Shaping a nanobody against a DauR-like helix-turn-helix protein

The target was a DauR-like transcriptional regulator from Dermacoccaceae that contains a helix-turn-helix domain, and the sequence used may cover only part of the protein. Its site was a largely helical surface with adjoining loops, where aromatic side chains lay among arginines and small polar residues.

Target sequence: MSESSSRLEDALSELLERVGGVVVSDPQPDDVPITFDGSTIHVRVPAAEHDLSDGLSRLIQSVETELGAPLSSLPRAQKQHAVRLLEERGAFEMRRSAETVAEAMNLSRFTIYNYLNRMRESS

Starting nanobody: EVQLVESGGGLVQPGGSLRLSCTTSTSISSLEGMGWYRQAPGKQRELVASIASTGRRDYADSMKGRFTISRDNARNTVFLEMNNLTTEDTAVYYCNAARLLRENVPDFYWGQGTQVTVSS

A model of the two together, with the target as the first chain:
Amino acid sequence: MSESSSRLEDALSELLERVGGVVVSDPQPDDVPITFDGSTIHVRVPAAEHDLSDGLSRLIQSVETELGAPLSSLPRAQKQHAVRLLEERGAFEMRRSAETVAEAMNLSRFTIYNYLNRMRESS
Amino acid sequence: EVQLVESGGGLVQPGGSLRLSCTTSTSISSLEGMGWYRQAPGKQRELVASIASTGRRDYADSMKGRFTISRDNARNTVFLEMNNLTTEDTAVYYCNAARLLRENVPDFYWGQGTQVTVSS
């Protein structure tokens, strides 16, 4: 391990601990290369941490494709239907999901919680 | 525990106006938001308007322009101004509120409702 690579690892240590990443010496295709000051290290990030943000975006996109419009442009009745589809697909098990969906629909988080509560009461 | 008390309902002629009030037993600033729902006989309860703790207001499409939600944090009260009422607005109007227990886990509170009847 070069002196520059060791300094790069030290500089990233807080971030790596927070995302559960590890520096690897035998890189694989989906490891992340990080280059700084002429040194390169490869970091392996757990797939679950990487997938959380992508997973919610994919669910939102799938509902938009199914309904044929961005969530923000839907009539209010279709926005409520979109929340039902997202709930059925596990979107609201993810961190910051209510906030993210509210922003995507141009609604308050409180309104999203109301839609969820009504669906759970009627099921 | 949050208690909600609605008032201001009653009988009004078509074209008339009413102002509903909902007073909460706790500080509005400690709540995620407050809102108004209504339920006509034989129909599902539907959103009329909501106001989030941030001040963001949301309205059902059919209520846009006729109804206005507002709040008075000092009095722990949320208002619904209803204008140009029609017989289709006849319903029991419910106030609701939420407090977050933790992320994505809201706890909801509902009032007992106040009857609004629009009839000539």
């Amino acid at each position: 391990m070069s002196e520059s690579s060791s300094r790069l690892e030290d500089a990233l240590s807080e971030l790596l601990e927070r995302v559960g990443g590890v520096v690897v010496s035998d890189p694989q295709p989906d490891d992340v290369p990080i280059t700084f000051d002429g040194s390169t290290i490869h970091v392996r990030v757990p797939a679950a941490e990487h997938d959380l943000s992508d997973g919610l975006s994919r669910l939102i996109q799938s509902v938009e494709t199914e309904l044929g419009a961005p969530l923000s442009s839907l009539p209010r009745a279709q926005k409520q239907h979109a929340v039902r589809l997202l709930e059925e697909r596990g979107a609201f098990e993810m961190r910051r999901s209510a906030e993210t969906v509210a922003e995507a629909m141009n609604l308050s988080r409180f309104t999203i919680y109301n839609y969820l509560n009504r669906m759970r009461e009627s099921s | 525990e949050v208690q909600l008390v609605e008032s201001g309902g009653g009988l009004v002629q078509p074209g008339g106006s009413l102002r509903l009030s909902c007073t909460t037993s706790t500080s509005i600033s400690s709540l995620e938001g407050m809102g108004w729902y209504r339920q006509a006989p034989g129909k599902q309860r539907e959103l009329v308007a909501s106001i989030a703790s941030t001040g963001r207001r949301d309205y059902a499409d059919s209520m846009k322009g006729r109804f206005t939600i507002s709040r008075d944090n000092a009095r722990n009260t949320v208002f619904l101004e209803m204008n140009n009422l029609t017989t289709e607005d006849t319903a029991v109007y419910y106030c609701n509120a939420a407090r977050l227990l933790r992320e994505n886990v809201p706890d909801f509170y509902w009032g007992q409702g106040t009857q609004v009847t629009v009839s000539s």

All structures and outcomes here were computed, and none was checked by experiment. Residues are numbered sequentially along each chain, without an antibody numbering scheme. Each step made swaps in the nanobody and was compared with the reference, the best design up to that point.

The first step, A52->V/E103->W, was strongly disfavored by the calculation. In the reference, A52 of CDR2 only brushed target S108 and F110, while E103 of CDR3 hydrogen-bonded to the backbone of target R96. The variant could not be placed reliably. Losing the carboxylate or adding bulk at either position may have been responsible.

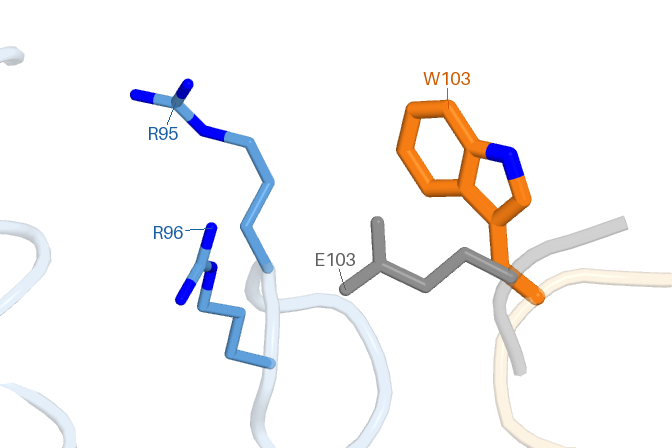
E103->W near target R95 and R96, with the variant laid onto the reference pose, the old side chain in gray, the new one in orange and target residues in blue. Each close-up shows one of several predicted models, with close polar atoms joined by dashes; some don't hold up in repeat predictions, and the text doesn't count them.

E32->D/D58->N/A97->S ranked far lower. Binder E32 had formed a salt bridge with target R109, D58 had hydrogen-bonded to target S108 and T111, and A97 had grazed target F110. No trustworthy pose emerged. The swaps looked conservative, but shortening one acid and neutralizing another could have upset polar contacts that depend on reach and charge.

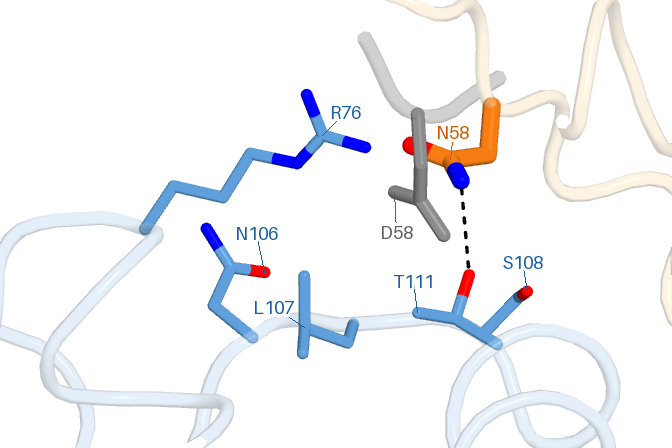
D58->N with target R76, N106, L107, S108 and T111.

Y59->L/P106->A was predicted to bind worse. L59 kept the backbone hydrogen bond to target R76, and A106 still lay against target Y113. Binder D61 lost its bond to the R76 backbone, although new contacts appeared elsewhere. The contacts did not clearly explain the drop; one possibility is that proline had helped hold CDR3 in shape.

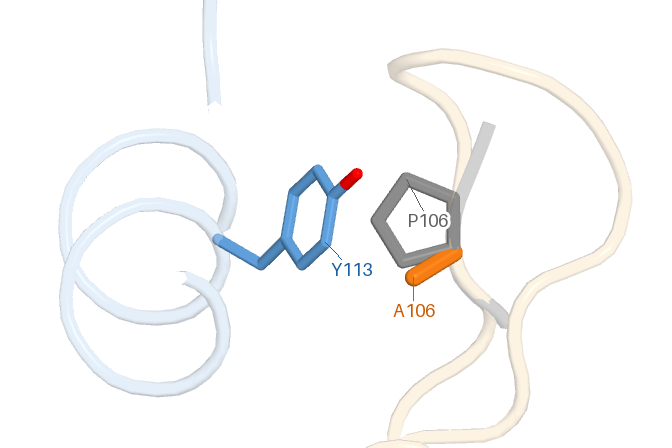
P106->A beside target Y113.

G35->N/L100->V came out about level in the prediction and was not kept. Where glycine had hardly reached target F110, N35 rested on the ring and hydrogen-bonded to target N114. V100 preserved the contact with target Y113. However, framework Y37 lost its hold on N114, and binder R45 lost a backbone bond to target R118, so gains and losses may have cancelled.

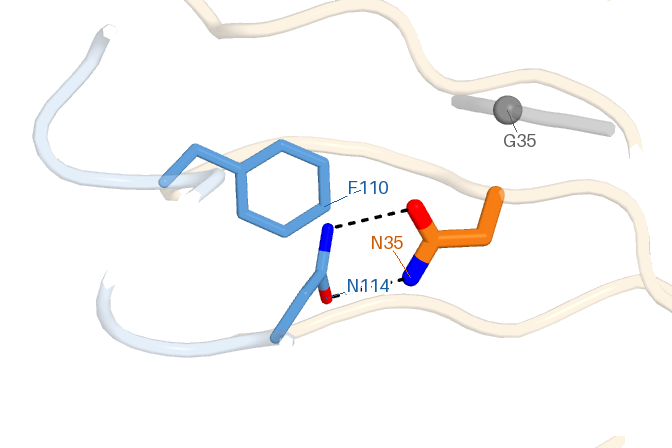
G35->N with target F110 and N114.

S50->N/D58->E/Y59->S was predicted to be harmless but no better, leaving the reference unchanged. Like serine, N50 touched target F110 and hydrogen-bonded to target T111. E58 retained the bonds to target S108 and T111, and S59 bonded to target R76 through its backbone. Binder D61 lost its bond to R76, but the new residues largely did the work of the old ones.

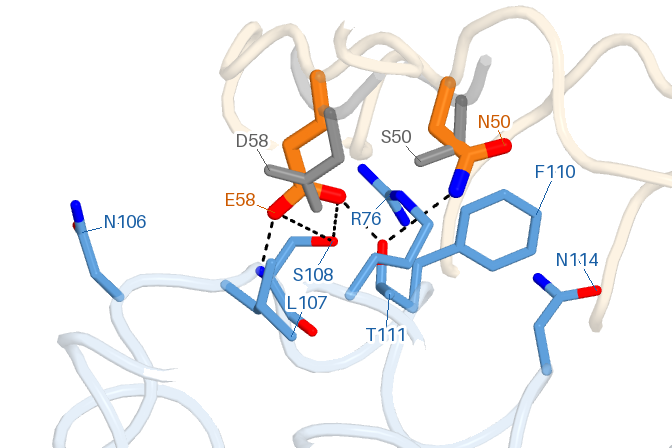
D58->E and S50->N among target residues including S108, F110 and T111.

N96->R/L100->F/F108->Y came out far behind in the prediction. Binder N96 had hydrogen-bonded to target N114, L100 had leaned on target Y113, and F108 had nestled among target F110, Y113, N114 and N117. The variant had no dependable pose. All these CDR3 side chains grew, which suggested crowding against the helix, though no single swap could be blamed.

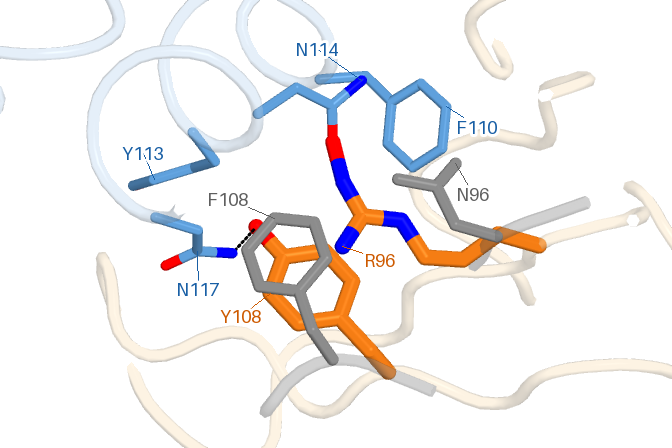
F108->Y and N96->R with target F110, Y113, N114 and N117.

The calculation heavily disfavored E32->S/A52->I/P106->M. Serine could not reproduce the salt bridge from E32 to target R109, isoleucine added branched bulk near target S108 and F110, and methionine replaced the rigid proline on target Y113. Any of these might have mattered, and the modelled complex was too uncertain to show new contacts.

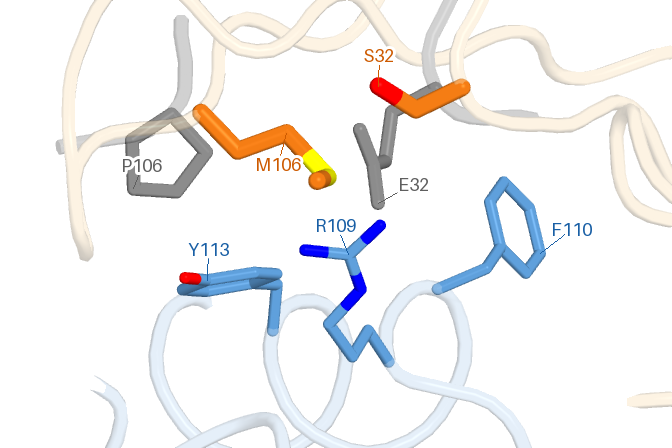
P106->M and E32->S with target R109, F110 and Y113.

G33->F/N104->W was predicted to be very harmful. Binder G33 had sat at the edge of target F110, and N104 had hydrogen-bonded to target S97, Y113 and the backbone of M94. No reliable pose was found. Large rings probably fitted poorly where a glycine or a compact amide had been.

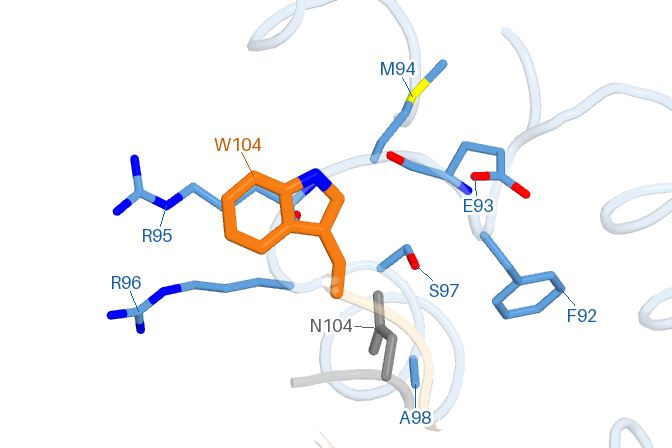
N104->W beside the target stretch from F92 to A98.

D58->H/N104->T ranked much lower. Histidine removed the carboxylate that had bonded to target S108 and T111, and threonine removed the amide that had reached target M94 and S97. The nanobody's placement became uncertain, perhaps because polar anchors in CDR2 and CDR3 were disturbed together.

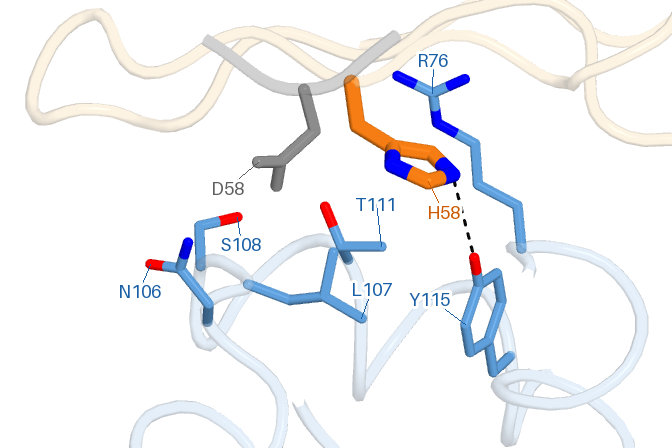
D58->H among target residues including R76, S108, T111 and Y115.

S50->L/N96->H was predicted to bind better and became the reference. L50 gave up serine's hydrogen bond to target T111 and instead packed across target F110, T111 and N114. H96 kept the hydrogen bond to N114 and added contact with F110, while binder D58 lost its packing on target L107. Fuller burial of the F110 ring was a plausible reason for the gain, though neither swap was tested alone.

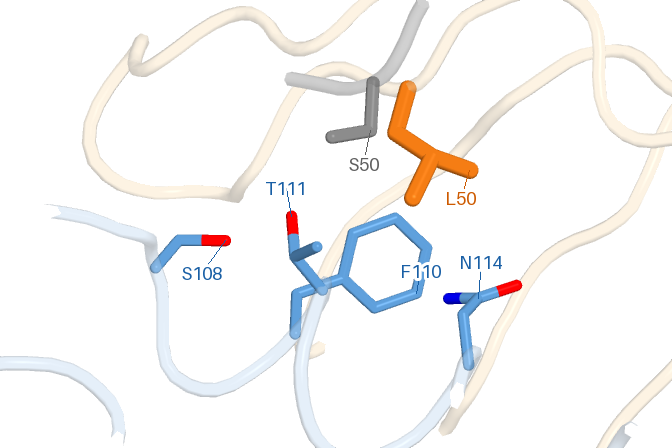
S50->L with target S108, F110, T111 and N114.

I51->L/R56->M/E103->D came out ahead in the prediction, and all three swaps were carried forward. Position 51 still only skimmed target F110. M56 gave up arginine's hydrogen bonds to target N106 but stayed against target L107 and S108. D103 kept the bond to the target R96 backbone and added contact with target R95. Elsewhere, binder D58 moved a hydrogen bond from target T111 to Y115, and binder N104 gained one to the backbone of target A98. Shedding a positive charge near an arginine-rich surface may have helped, as may a closer seating of CDR3.

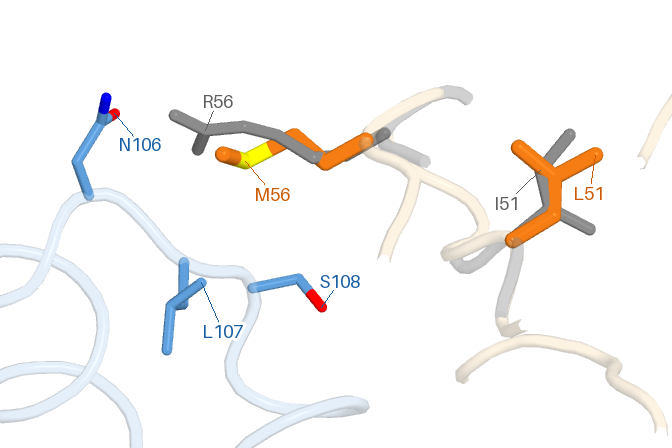
R56->M and I51->L with target N106, L107 and S108.

E32->D/G33->R was predicted to bind far worse. Aspartate shortened the acid that had paired with target R109, and arginine put a long, positive side chain where glycine had adjoined target F110. The variant gave no credible pose. Every variant that altered E32 or G33 fell sharply, suggesting little tolerance in this part of CDR1, although neither was changed in isolation.

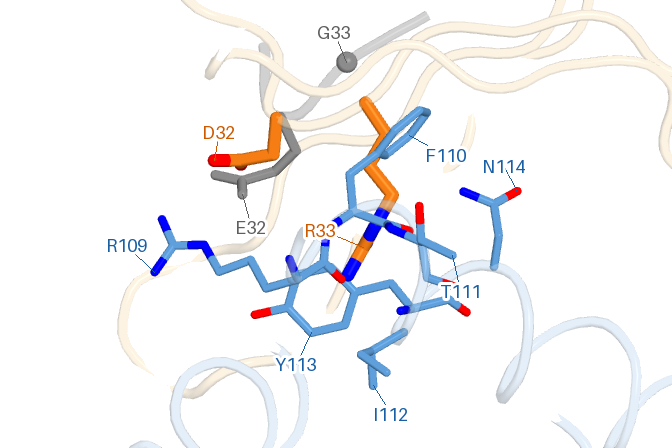
E32->D and G33->R, with the variant laid onto the reference pose, beside target R109 through N114.

M56->I/H96->S/N104->Y fell far behind the reference in the prediction. I56 touched target S108 but no longer L107. S96 made no lasting contact where histidine had engaged target F110 and N114. Y104 merely grazed target Y113, whereas asparagine had bonded to target S97 and the backbones of F92, M94 and A98. Binder D103 also lost its bond to target R96. Serine was apparently too short to reach the helix, and tyrosine poorly shaped for the loop.

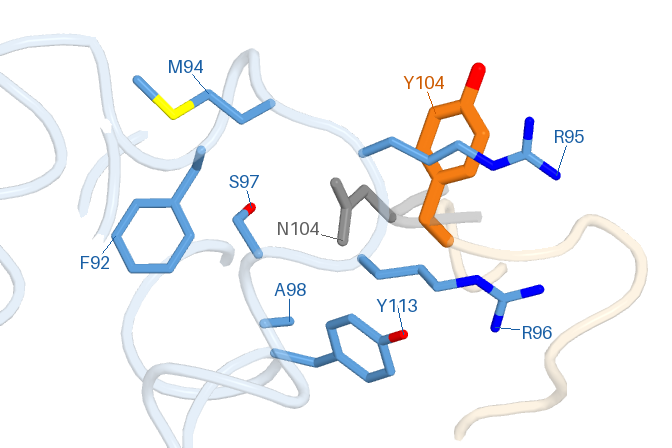
N104->Y with target residues including F92, M94, S97, A98 and Y113.

Y59->I/D107->E was favored by the calculation and became the reference. I59 made the same backbone hydrogen bond to target R76 as tyrosine, leucine and serine had, and neither acid at binder position 107 held a steady contact. Binder D58 gained packing on target Y115, and D61 regained it on R76. The swapped residues' own contacts did not explain the improvement, which may have been indirect.

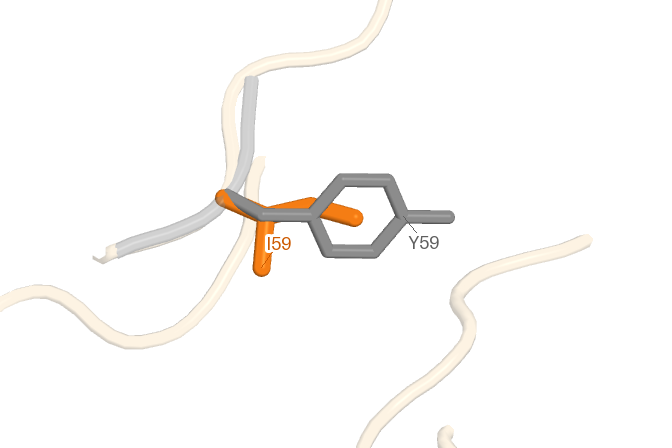
Y59->I, with no target residue close enough to be drawn.

A52->M/D58->L ranked far lower and was discarded. In the reference, A52 lay against target F110, while D58 formed a salt bridge with target R76 and a hydrogen bond with target Y115. Leucine could make neither polar interaction, and methionine may have crowded F110. With no reliable pose for the variant, these effects could only be inferred.

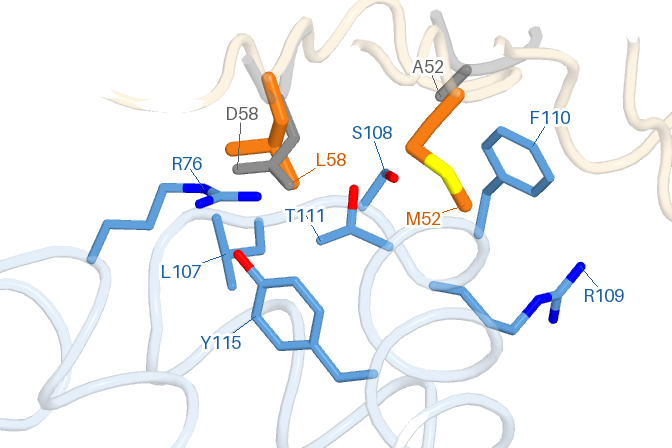
D58->L and A52->M, with the variant laid onto the reference pose, near target residues including R76, F110 and Y115.

The best design overall carried S50->L/I51->L/R56->M/Y59->I/N96->H/E103->D/D107->E. It was predicted to bind far better than the starting nanobody, and its interface was modelled with confidence.

Final sequence: EVQLVESGGGLVQPGGSLRLSCTTSTSISSLEGMGWYRQAPGKQRELVALLASTGMRDIADSMKGRFTISRDNARNTVFLEMNNLTTEDTAVYYCHAARLLRDNVPEFYWGQGTQVTVSS

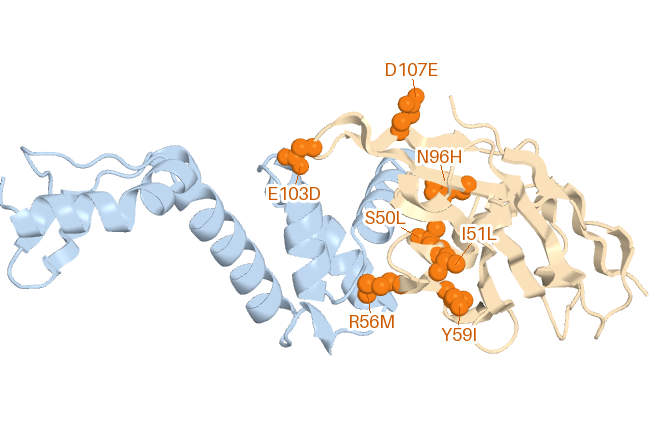
The whole final complex, with the target in pale blue, the binder in pale orange and the side chains that differ from the start as orange spheres.

Taken together, the predictions favored close, mostly nonpolar cover over the target's exposed rings: binder L50, A52, H96 and A98 around target F110, and binder L100, P106 and F108 on target Y113. Binder M56 supplied an uncharged surface for the target loop from N106 to S108, and framework L47 lay against target Y115 and R118.

Around that core, the predictions favored well-placed polar groups. These were a glutamate at binder position 32 for target R109, an acid at 58 for target R76 and Y115, hydrogen-bonding side chains at 37 and 96 for target N114, and the compact D103 and N104 for the target stretch from M94 to S97. Binder position 59 bonded through its backbone with every side chain tried.

The predictions disfavored variants that added bulk at binder positions 33 or 52, removed the acid at 58, replaced E32, N104 or P106, or put arginine or serine at 96. Since every swap came with others, these preferences described combinations more securely than single residues.